A single tryptophan lies among leucines and isoleucines on one face of the target, an excisionase-family DNA binding domain protein from Caldicellulosiruptor. Nearby runs a stretch of three acidic residues. The binder is a nanobody, numbered sequentially along its chain rather than by an antibody scheme. All structures and outcomes here are computed, and none has been confirmed by experiment.

Target: MEKEVLNFEEAAEFLEISTKTLNQILKDEDMPARKIGREWRFSKHALLDWLGRGSSKDYFKNQTISRFEETRKGKTENLISHAKEILDTISREKSITIEDRKFDFPDNVEMEVKIKKRSDSIKFELEFEWQTDEKGEIESEE

Starting nanobody: QVQLVESGGGLVQAEGSLRLSCLVSGDFDSFLLIGWYRQAPGKQREFVARIVKYLAIKYADSVRGRFTISKDNSKKTLYLQMGSLQPEDTAVYYCRLIVKDDYWGQGTQVTVSS

Modelled complex:
């Protein structure tokens, strides 16, 4: 039950860095902050998101145009088996189909593996991402 | 006192690969941010890749899909695996560590020839 809006010195203390370092980060990084007059204000929630507890900052750079999803609940072993089937299909077909929409995988993709730990939950994420042209087609690497 | 020593730079042909290493002398397990930055001649230093406190990874758009950042806590070493290198990747690459204070290494030169 702590203060949600921090000033400059409180933000440095919250982040466990020097005020000199915070000033440098504000110049070098896209840290969420608002300057009101000559005073900095920081949202504690936004700072935690920026640190990797949530990805709201990165989300604003790449707005979601369309969303196609599948959600399952069940026993862990069955869900792992289903995930393996999805990966096998991608490897074999070089594509994935969700909600009757087919998406081709390029020869090269970025893969991220993330664990997000919260007080009452843990999230495991496996993500693949690649660039497309302005029509949503896979960009040529040649 | 924290010191960062980069290594692994050099001359490589286009489409080649390099792996950069950054050895950290000091506390490696507790950081706000650790990452790679680069500076090409006549340009400002730019972000390449970083890992933050809760282990989220971010890449610059220009290197996404070609570069991979990782770390080995037992060796106190940060890595940058660079693939599909292009002449535009030519720069001095710097390791950065933020704990309480902001630390930079001296840099390692990467030169990509056509």
């Amino acid at each position: 039950m702590e203060k949600e809006v921090l000033n400059f010195e409180e933000a440095a203390e919250f982040l466990e860095i020097s005020t000199k370092t915070l000033n440098q980060i504000l110049k070098d990084e896209d840290m969420p902050a608002r300057k009101i007059g000559r005073e900095w204000r920081f949202s504690k929630h936004a700072l935690l998101d920026w640190l990797g507890r949530g990805s709201s900052k990165d989300y604003f750079k790449n707005q979601t145009i369309s969303r196609f999803e599948e959600t399952r609940k069940g026993k862990t072993e069955n869900l792992i088996s289903h995930a393996k089937e999805i990966l096998d299909t991608i490897s074999r077909e070089k594509s994935i189909t969700i909600e009757d929409r087919k998406f081709d995988f390029p020869d090269n993709v970025e893969m991220e593996v993330k664990i997000k730990k919260r007080s009452d939950s843990i999230k495991f994420e496996l993500e693949f991402e690649w660039q497309t042209d302005e029509k949503g087609e896979i960009e040529s690497e040649e | 006192q924290v010191q960062l020593v980069e290594s692994g730079g050099g001359l490589v042909q286009a489409e080649g690969s390099l792996r950069l290493s950054c050895l950290v002398s000091g506390d490696f397990d507790s950081f706000l941010l650790i990452g790679w930055y680069r500076q090409a001649p006549g340009k400002q230093r730019e972000f390449v890749a970083r890992i933050v406190k809760y282990l989220a990874i971010k890449y610059a758009d220009s290197v996404r899909g070609r570069f991979t950042i990782s770390k080995d806590n037992s060796k106190k070493t940060l890595y940058l695996q660079m693939g599909s290198l292009q002449p535009e990747d030519t720069a001095v690459y710097y390791c950065r560590l933020i704990v309480k204070d902001d630390y930079w290494g001296q840099g390692t030169q990467v030169t990509v020839s056509s």

In the starting model, which is the first lead, the nanobody's CDR1 and CDR2 loops cover target L15, I17 and L51. CDR3 lies along target I17 to I25 and reaches the acidic stretch of D28, E29 and D30.

## Round 1: positions 52, 100 and 102

The round tries V52->L/K100->R/D102->N. V52 rests on target L51, K100 lies against target I17 with backbone hydrogen bonds to S18 and T21, and D102 sits near the like charge of target D28.

With these edits applied, predicted binding is enhanced, and the variant becomes the current lead. The pose shifts: L52 reaches target W50, R100 adds packing on target S18, and N102 hydrogen bonds to target Q24. Binder R50 gains salt bridges to target E29 and D30, and binder K58 meets D30. Better hydrophobic coverage and less charge repulsion may both help, but neither is isolated.

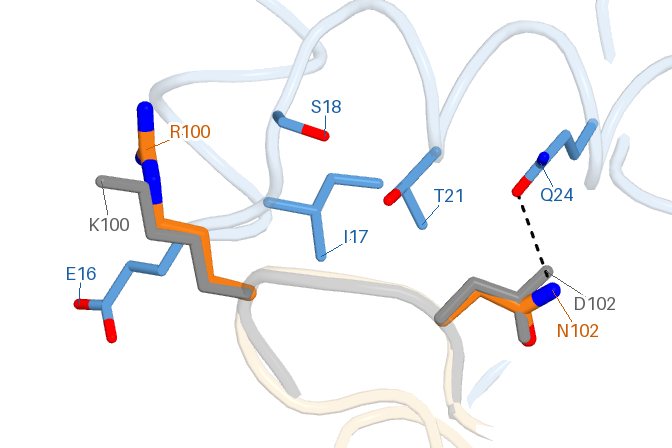
K100->R and D102->N near target I17, S18, T21 and Q24, with old side chains gray, new ones orange and target residues blue. These views use one predicted model apiece and draw its polar contacts as dashes; the text counts only contacts that most of the models share.

## Round 2: positions 32, 100 and 102

Next comes L32->G/R100->F/N102->D. L32 nestles against target L15, I17 and L51, R100 lies along target I17 and S18, and N102 bonds to target T21 and Q24.

From what the model says, the combination likely diminishes binding severely, and no reliable complex emerges. Glycine removes a hydrophobic anchor and aspartate restores a potentially repulsive charge, although the blame cannot be divided among the three edits.

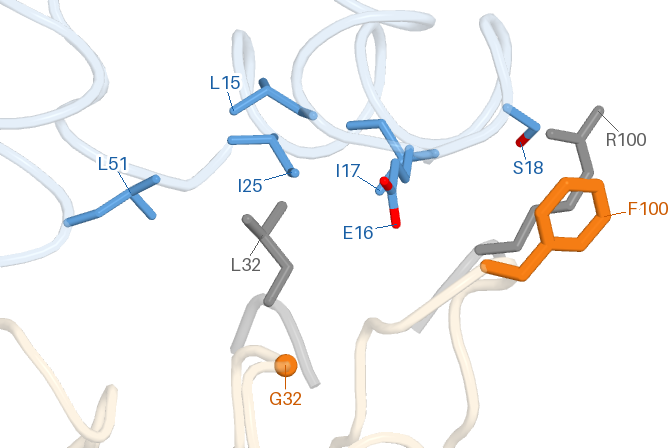
R100->F and L32->G beside target L15, I17, S18 and L51.

## Round 3: positions 50, 55 and 99

In R50->Y/L55->F/V99->F, three residues become aromatic. R50 pairs with target E29 and D30, while L55 only grazes target L51 and V99 only brushes target E16 and I17.

The predicted affinity trails far behind that of the current lead, and the model cannot place the binder with confidence. Tyrosine cannot form salt bridges, a plausible cause, but the two phenylalanines may also contribute.

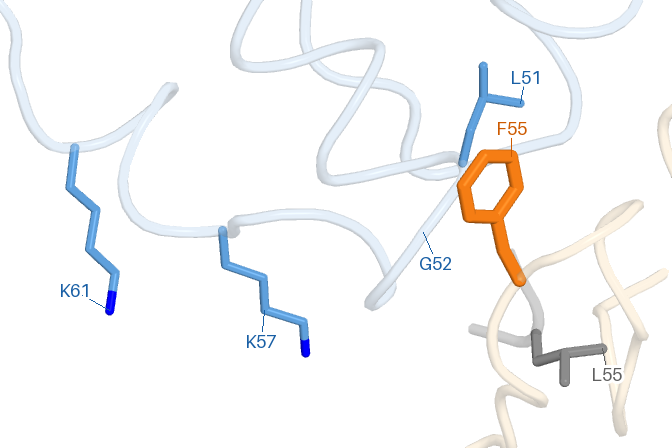
L55->F with target L51, G52, K57 and K61.

## Round 4: position 52

L52->H alters the leucine that covers target W50 and L51.

Against the target, this variant is predicted to perform much worse than the current lead, with no dependable pose. Valine and leucine both fit here, which suggests that the patch disfavors a polar ring whose nitrogens need hydrogen-bond partners.

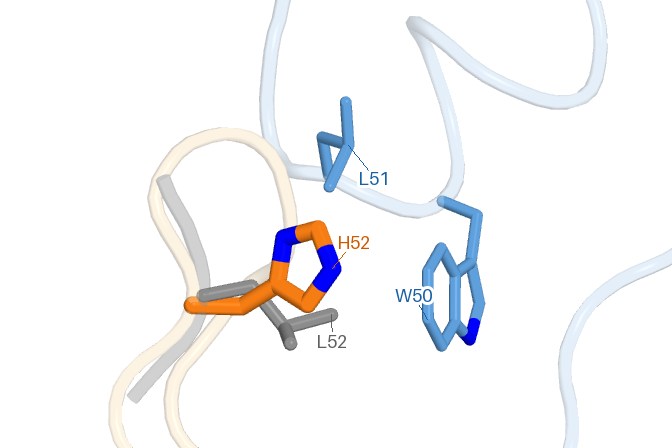
L52->H next to target W50 and L51.

## Round 5: position 100

R100->K restores the original lysine. The arginine contacts target I17 and S18, and its backbone bonds to target S18 and T21.

When lysine is introduced, the modelled complex is about as tight as before, so the lead keeps R100. Lysine loses the packing on S18 but preserves the other contacts. Either long, basic side chain seems to serve, so the gain in round 1 probably came from the other edits.

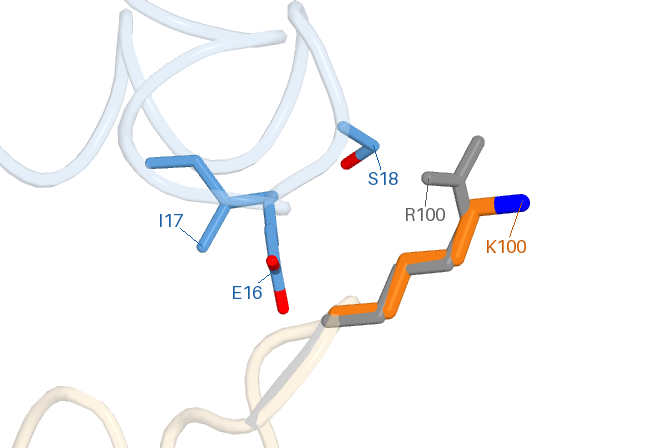
R100->K beside target E16, I17 and S18.

## Round 6: position 50

R50->K changes the residue that forms salt bridges with target E29 and D30.

Should lysine be adopted, the target is expected to be held more tightly, and the edit joins the current lead. Both bridges survive. Binder Y37 now leans on target E29 and binder N102 on target Q24, while binder K58 loses its packing on target D30. The smaller charged group may let its neighbors settle closer.

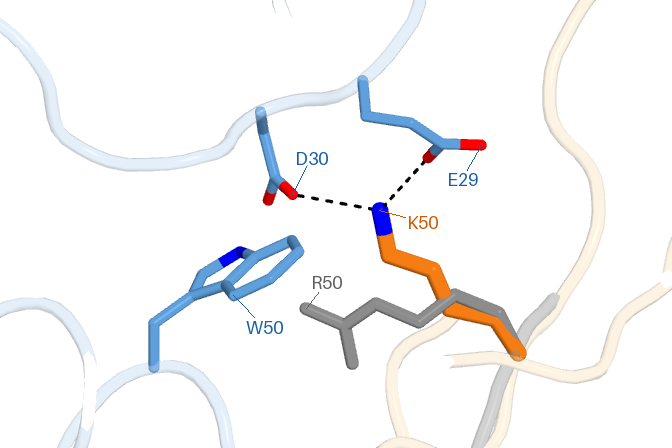
R50->K near target E29, D30 and W50.

## Round 7: position 101

D101->G removes a side chain from a residue that hydrogen bonds to target S18.

With glycine in place, predicted binding is sharply reduced, and the pose becomes uncertain. A carboxylate is a good acceptor for a serine hydroxyl, and glycine probably gives up that bond while loosening CDR3.

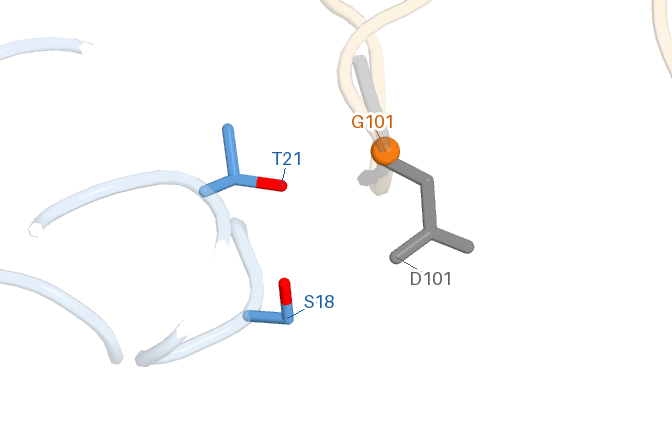
D101->G near target S18 and T21.

## Round 8: position 32

L32->F enlarges the side chain seated among target L15, I17 and L51.

The model indicates that the edit likely weakens binding greatly. The ring keeps those contacts and adds target I25 and W50, while binder N102 loses its packing on target Q24. The contacts alone do not explain so large a drop, though the ring may crowd a space sized for leucine.

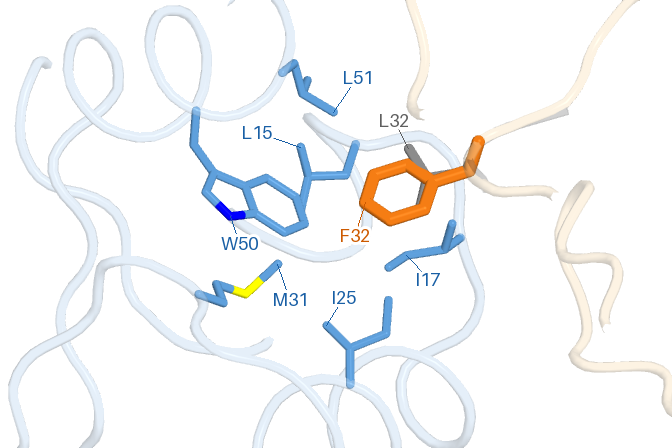
L32->F among target L15, I17, I25, W50 and L51.

## Round 9: position 55

L55->D puts a charge at the rim of the interface, where the leucine scarcely meets target L51.

The computed affinity exceeds that of the current lead, and D55 is carried forward. Aspartate also only skims L51, and binder N102 loses its packing on target Q24, so the contacts offer no explanation. A largely exposed position may simply suit a polar residue.

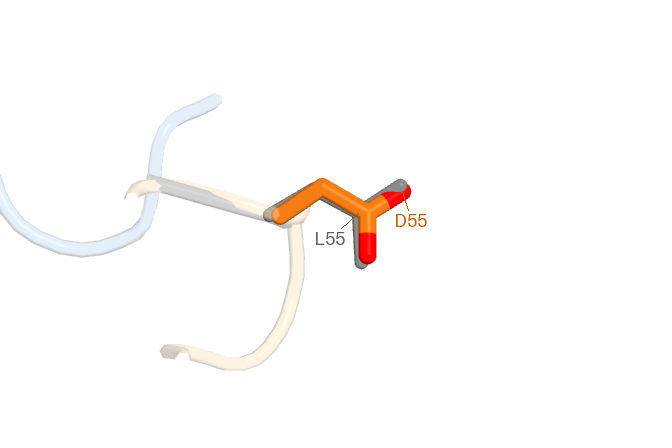
L55->D, with no target residue close enough to be drawn.

## Round 10: position 54

Y54->A trims a tyrosine that lies across target L51, G52 and R53. It hydrogen bonds to R53 and, backbone to backbone, to L51.

This variant is predicted to perform worse than the current lead. Alanine keeps the contacts with L51 and G52, and binder A56 adds a backbone bond to L51, but both contacts with R53 vanish. The tyrosine's reach to that arginine appears to be worth keeping.

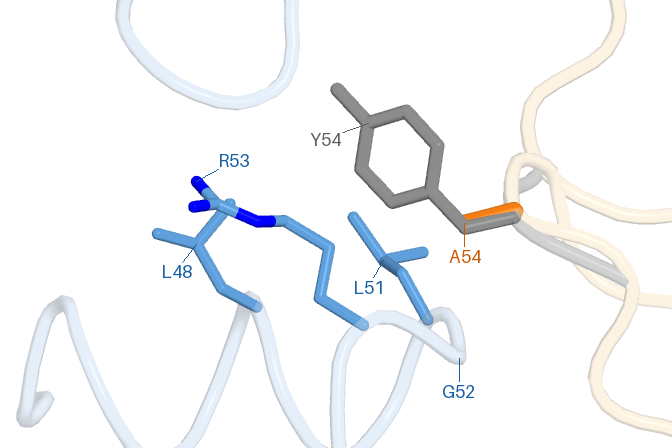
Y54->A beside target L48, L51, G52 and R53.

## Round 11: positions 53, 54 and 102

The round combines K53->A/Y54->R/N102->G. K53 rests on target L51, Y54 spans target L51 to R53, and N102 bonds to target Q24.

When these edits are introduced, the predicted complex is far weaker and has no settled geometry. An arginine at 54 could repel target R53, and the other two edits strip away contacting side chains. Any of them could be responsible.

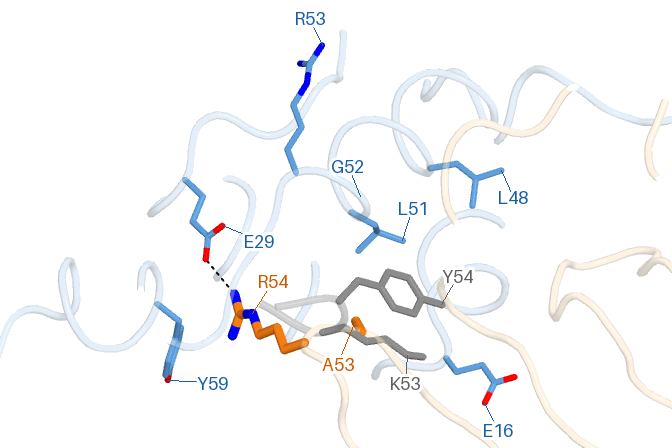
Y54->R and K53->A near target L48, L51, G52 and R53.

## Round 12: positions 33, 54 and 55

Here the edits are L33->M/Y54->F/D55->V. L33 lies against target E29, Y54 covers and bonds to target L51 and R53, and D55 is barely in reach of target L51.

Should they be adopted, the target is expected to be held much more weakly, with no trustworthy pose. Phenylalanine lacks the tyrosine hydroxyl, valine makes the rim hydrophobic again, and methionine changes the shape at 33. Their effects cannot be separated.

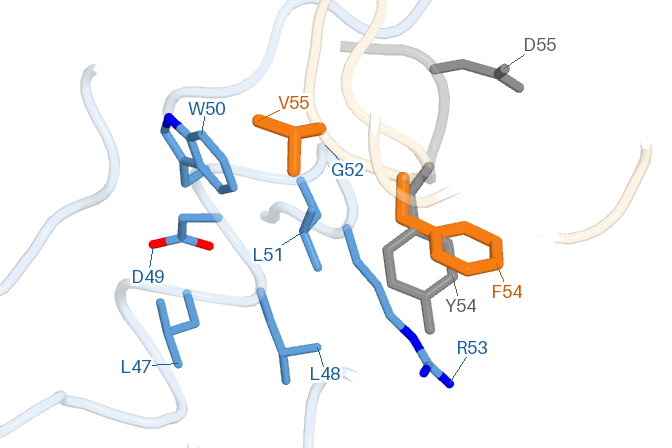
Y54->F and D55->V near target W50, L51, G52 and R53.

## Round 13: position 32

L32->D replaces the leucine touching target L15, I17 and L51 with an acid of similar shape.

With aspartate there, binding is presumably much reduced, as the model finds no convincing complex. A carboxylate among three hydrocarbon side chains would shed its water and gain no partner, so shape alone seems insufficient.

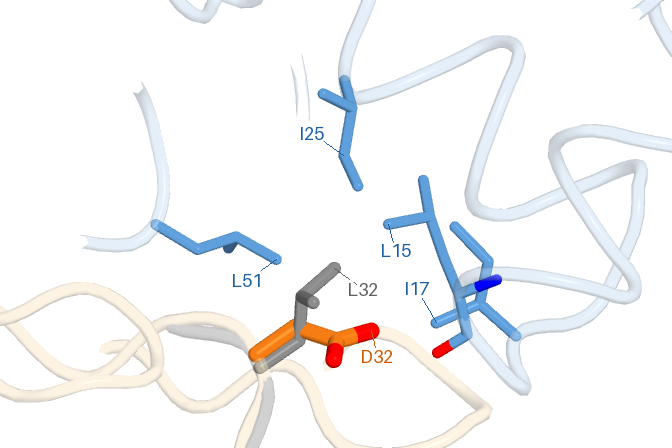
L32->D among target L15, I17, I25 and L51.

## Round 14: position 96

R96->P replaces the arginine that bridges target D28 and E29.

According to the model, proline likely diminishes binding drastically, leaving the pose unresolved. It cannot make either salt bridge, and its ring may also distort the strand leading into CDR3.

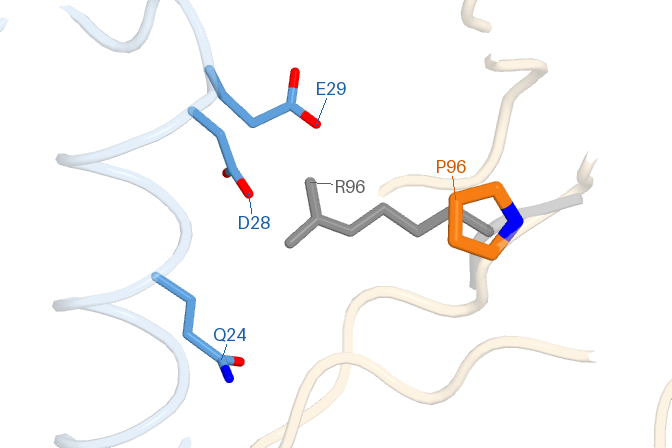
R96->P near target Q24, D28 and E29.

## Round 15: position 100

R100->V shortens the residue that runs along target I17 and S18 and bonds through its backbone to target S18 and T21.

The predicted affinity falls far short of the current lead's, and no confident arrangement is found. Since lysine is tolerated, length or positive charge probably matters. Valine's branching close to the main chain might also disturb the backbone bonds.

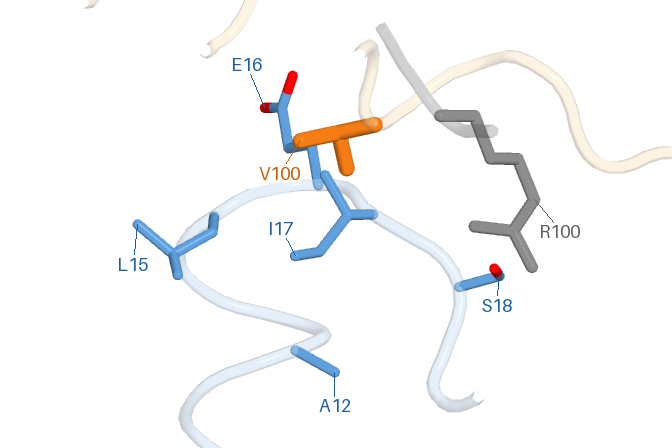
R100->V beside target L15, E16, I17 and S18.

## Round 16: position 33

L33->S puts a small polar residue where leucine presses on target E29.

Against the target, the variant is expected to perform far worse than the current lead, and its placement is unreliable. Although E29 is charged, its side chain has a hydrocarbon stem, which leucine may cover and serine is probably too short to reach.

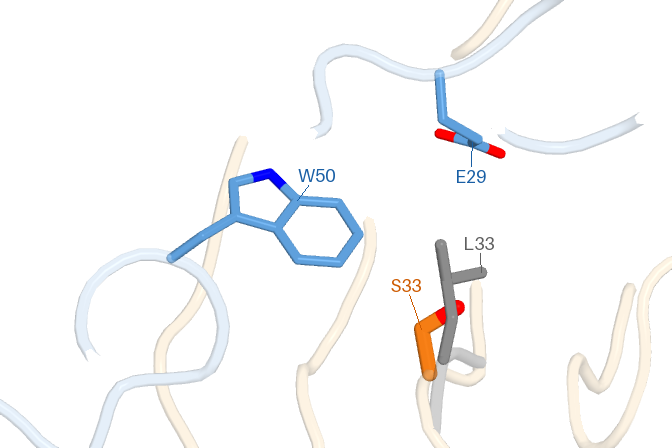
L33->S near target E29 and W50.

## Round 17: position 50

K50->R returns arginine to the position paired with target E29 and D30.

When arginine is reintroduced, the modelled complex is weaker, so K50 stays. The salt bridges persist and binder K58 regains its packing on target D30, but binder Y37 no longer packs against target E29. This mirrors round 6 and supports the idea that fit, beyond charge, favors lysine.

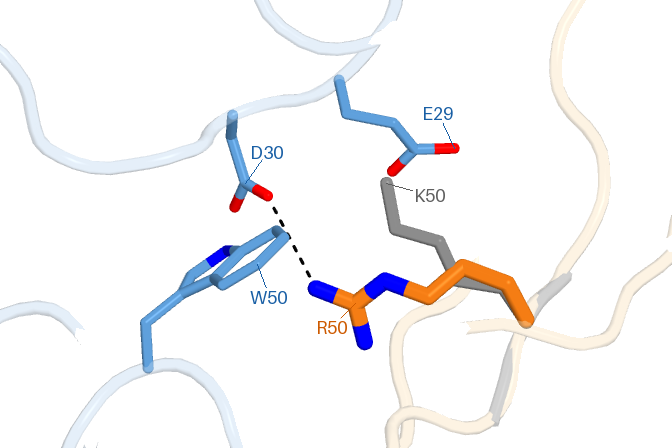
K50->R near target E29, D30 and W50.

## Round 18: positions 32, 33 and 98

L32->I/L33->I/I98->Y reshapes three hydrophobic residues. L32 contacts target L15, I17 and L51, L33 contacts target E29, and I98 sits on target T21 and I25.

With these edits adopted, the predicted hold on the target is far weaker, and the model settles on no clear pose. Isoleucine branches earlier than leucine, and tyrosine may be too bulky against the target helix, but no edit is tested alone.

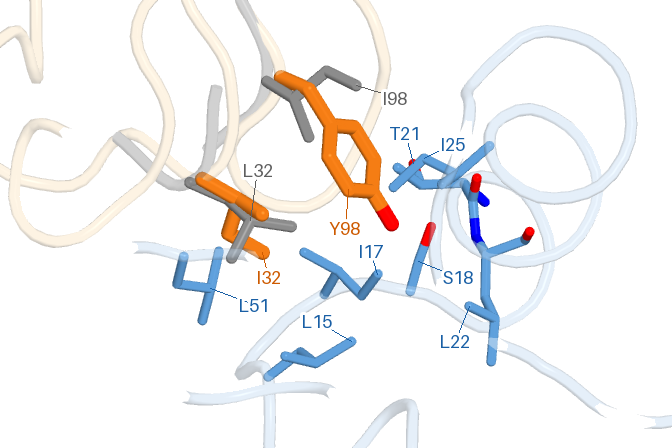
L32->I and I98->Y near target L15, I17, T21, I25 and L51.

## The resulting design

The best design is the lead from round 9, which carries R50->K/V52->L/L55->D/K100->R/D102->N. Its interface is modelled with confidence, and it is predicted to bind far better than the starting nanobody.

Final nanobody: QVQLVESGGGLVQAEGSLRLSCLVSGDFDSFLLIGWYRQAPGKQREFVAKILKYDAIKYADSVRGRFTISKDNSKKTLYLQMGSLQPEDTAVYYCRLIVRDNYWGQGTQVTVSS

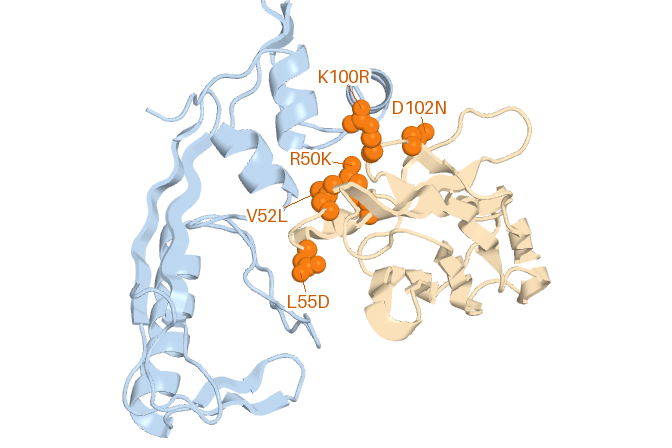
The whole final complex, with the target pale blue, the binder pale orange and the side chains that differ from the start as orange spheres.

## What the target wants

On the hydrophobic patch of target L15, I17, W50 and L51, the predictions favor leucines at binder positions 32 and 52. Tyrosine at 54 extends the interface to target R53. I98 covers target T21 and I25, though it is never varied alone.

At the acidic stretch, they favor positive charge: K50 and R96 make paired salt bridges, K58 adds one to target D30, and L33 and Y37 flank target E29. Along target I17 to Q24, they favor arginine or lysine at 100, aspartate at 101 and, less certainly, neutral asparagine at 102. At the rim, aspartate is preferred to leucine at 55.

The predictions argue against polar or charged groups in the hydrophobic patch, an aromatic ring at 32, proline at 96, and small replacements at 33, 54, 100 or 101.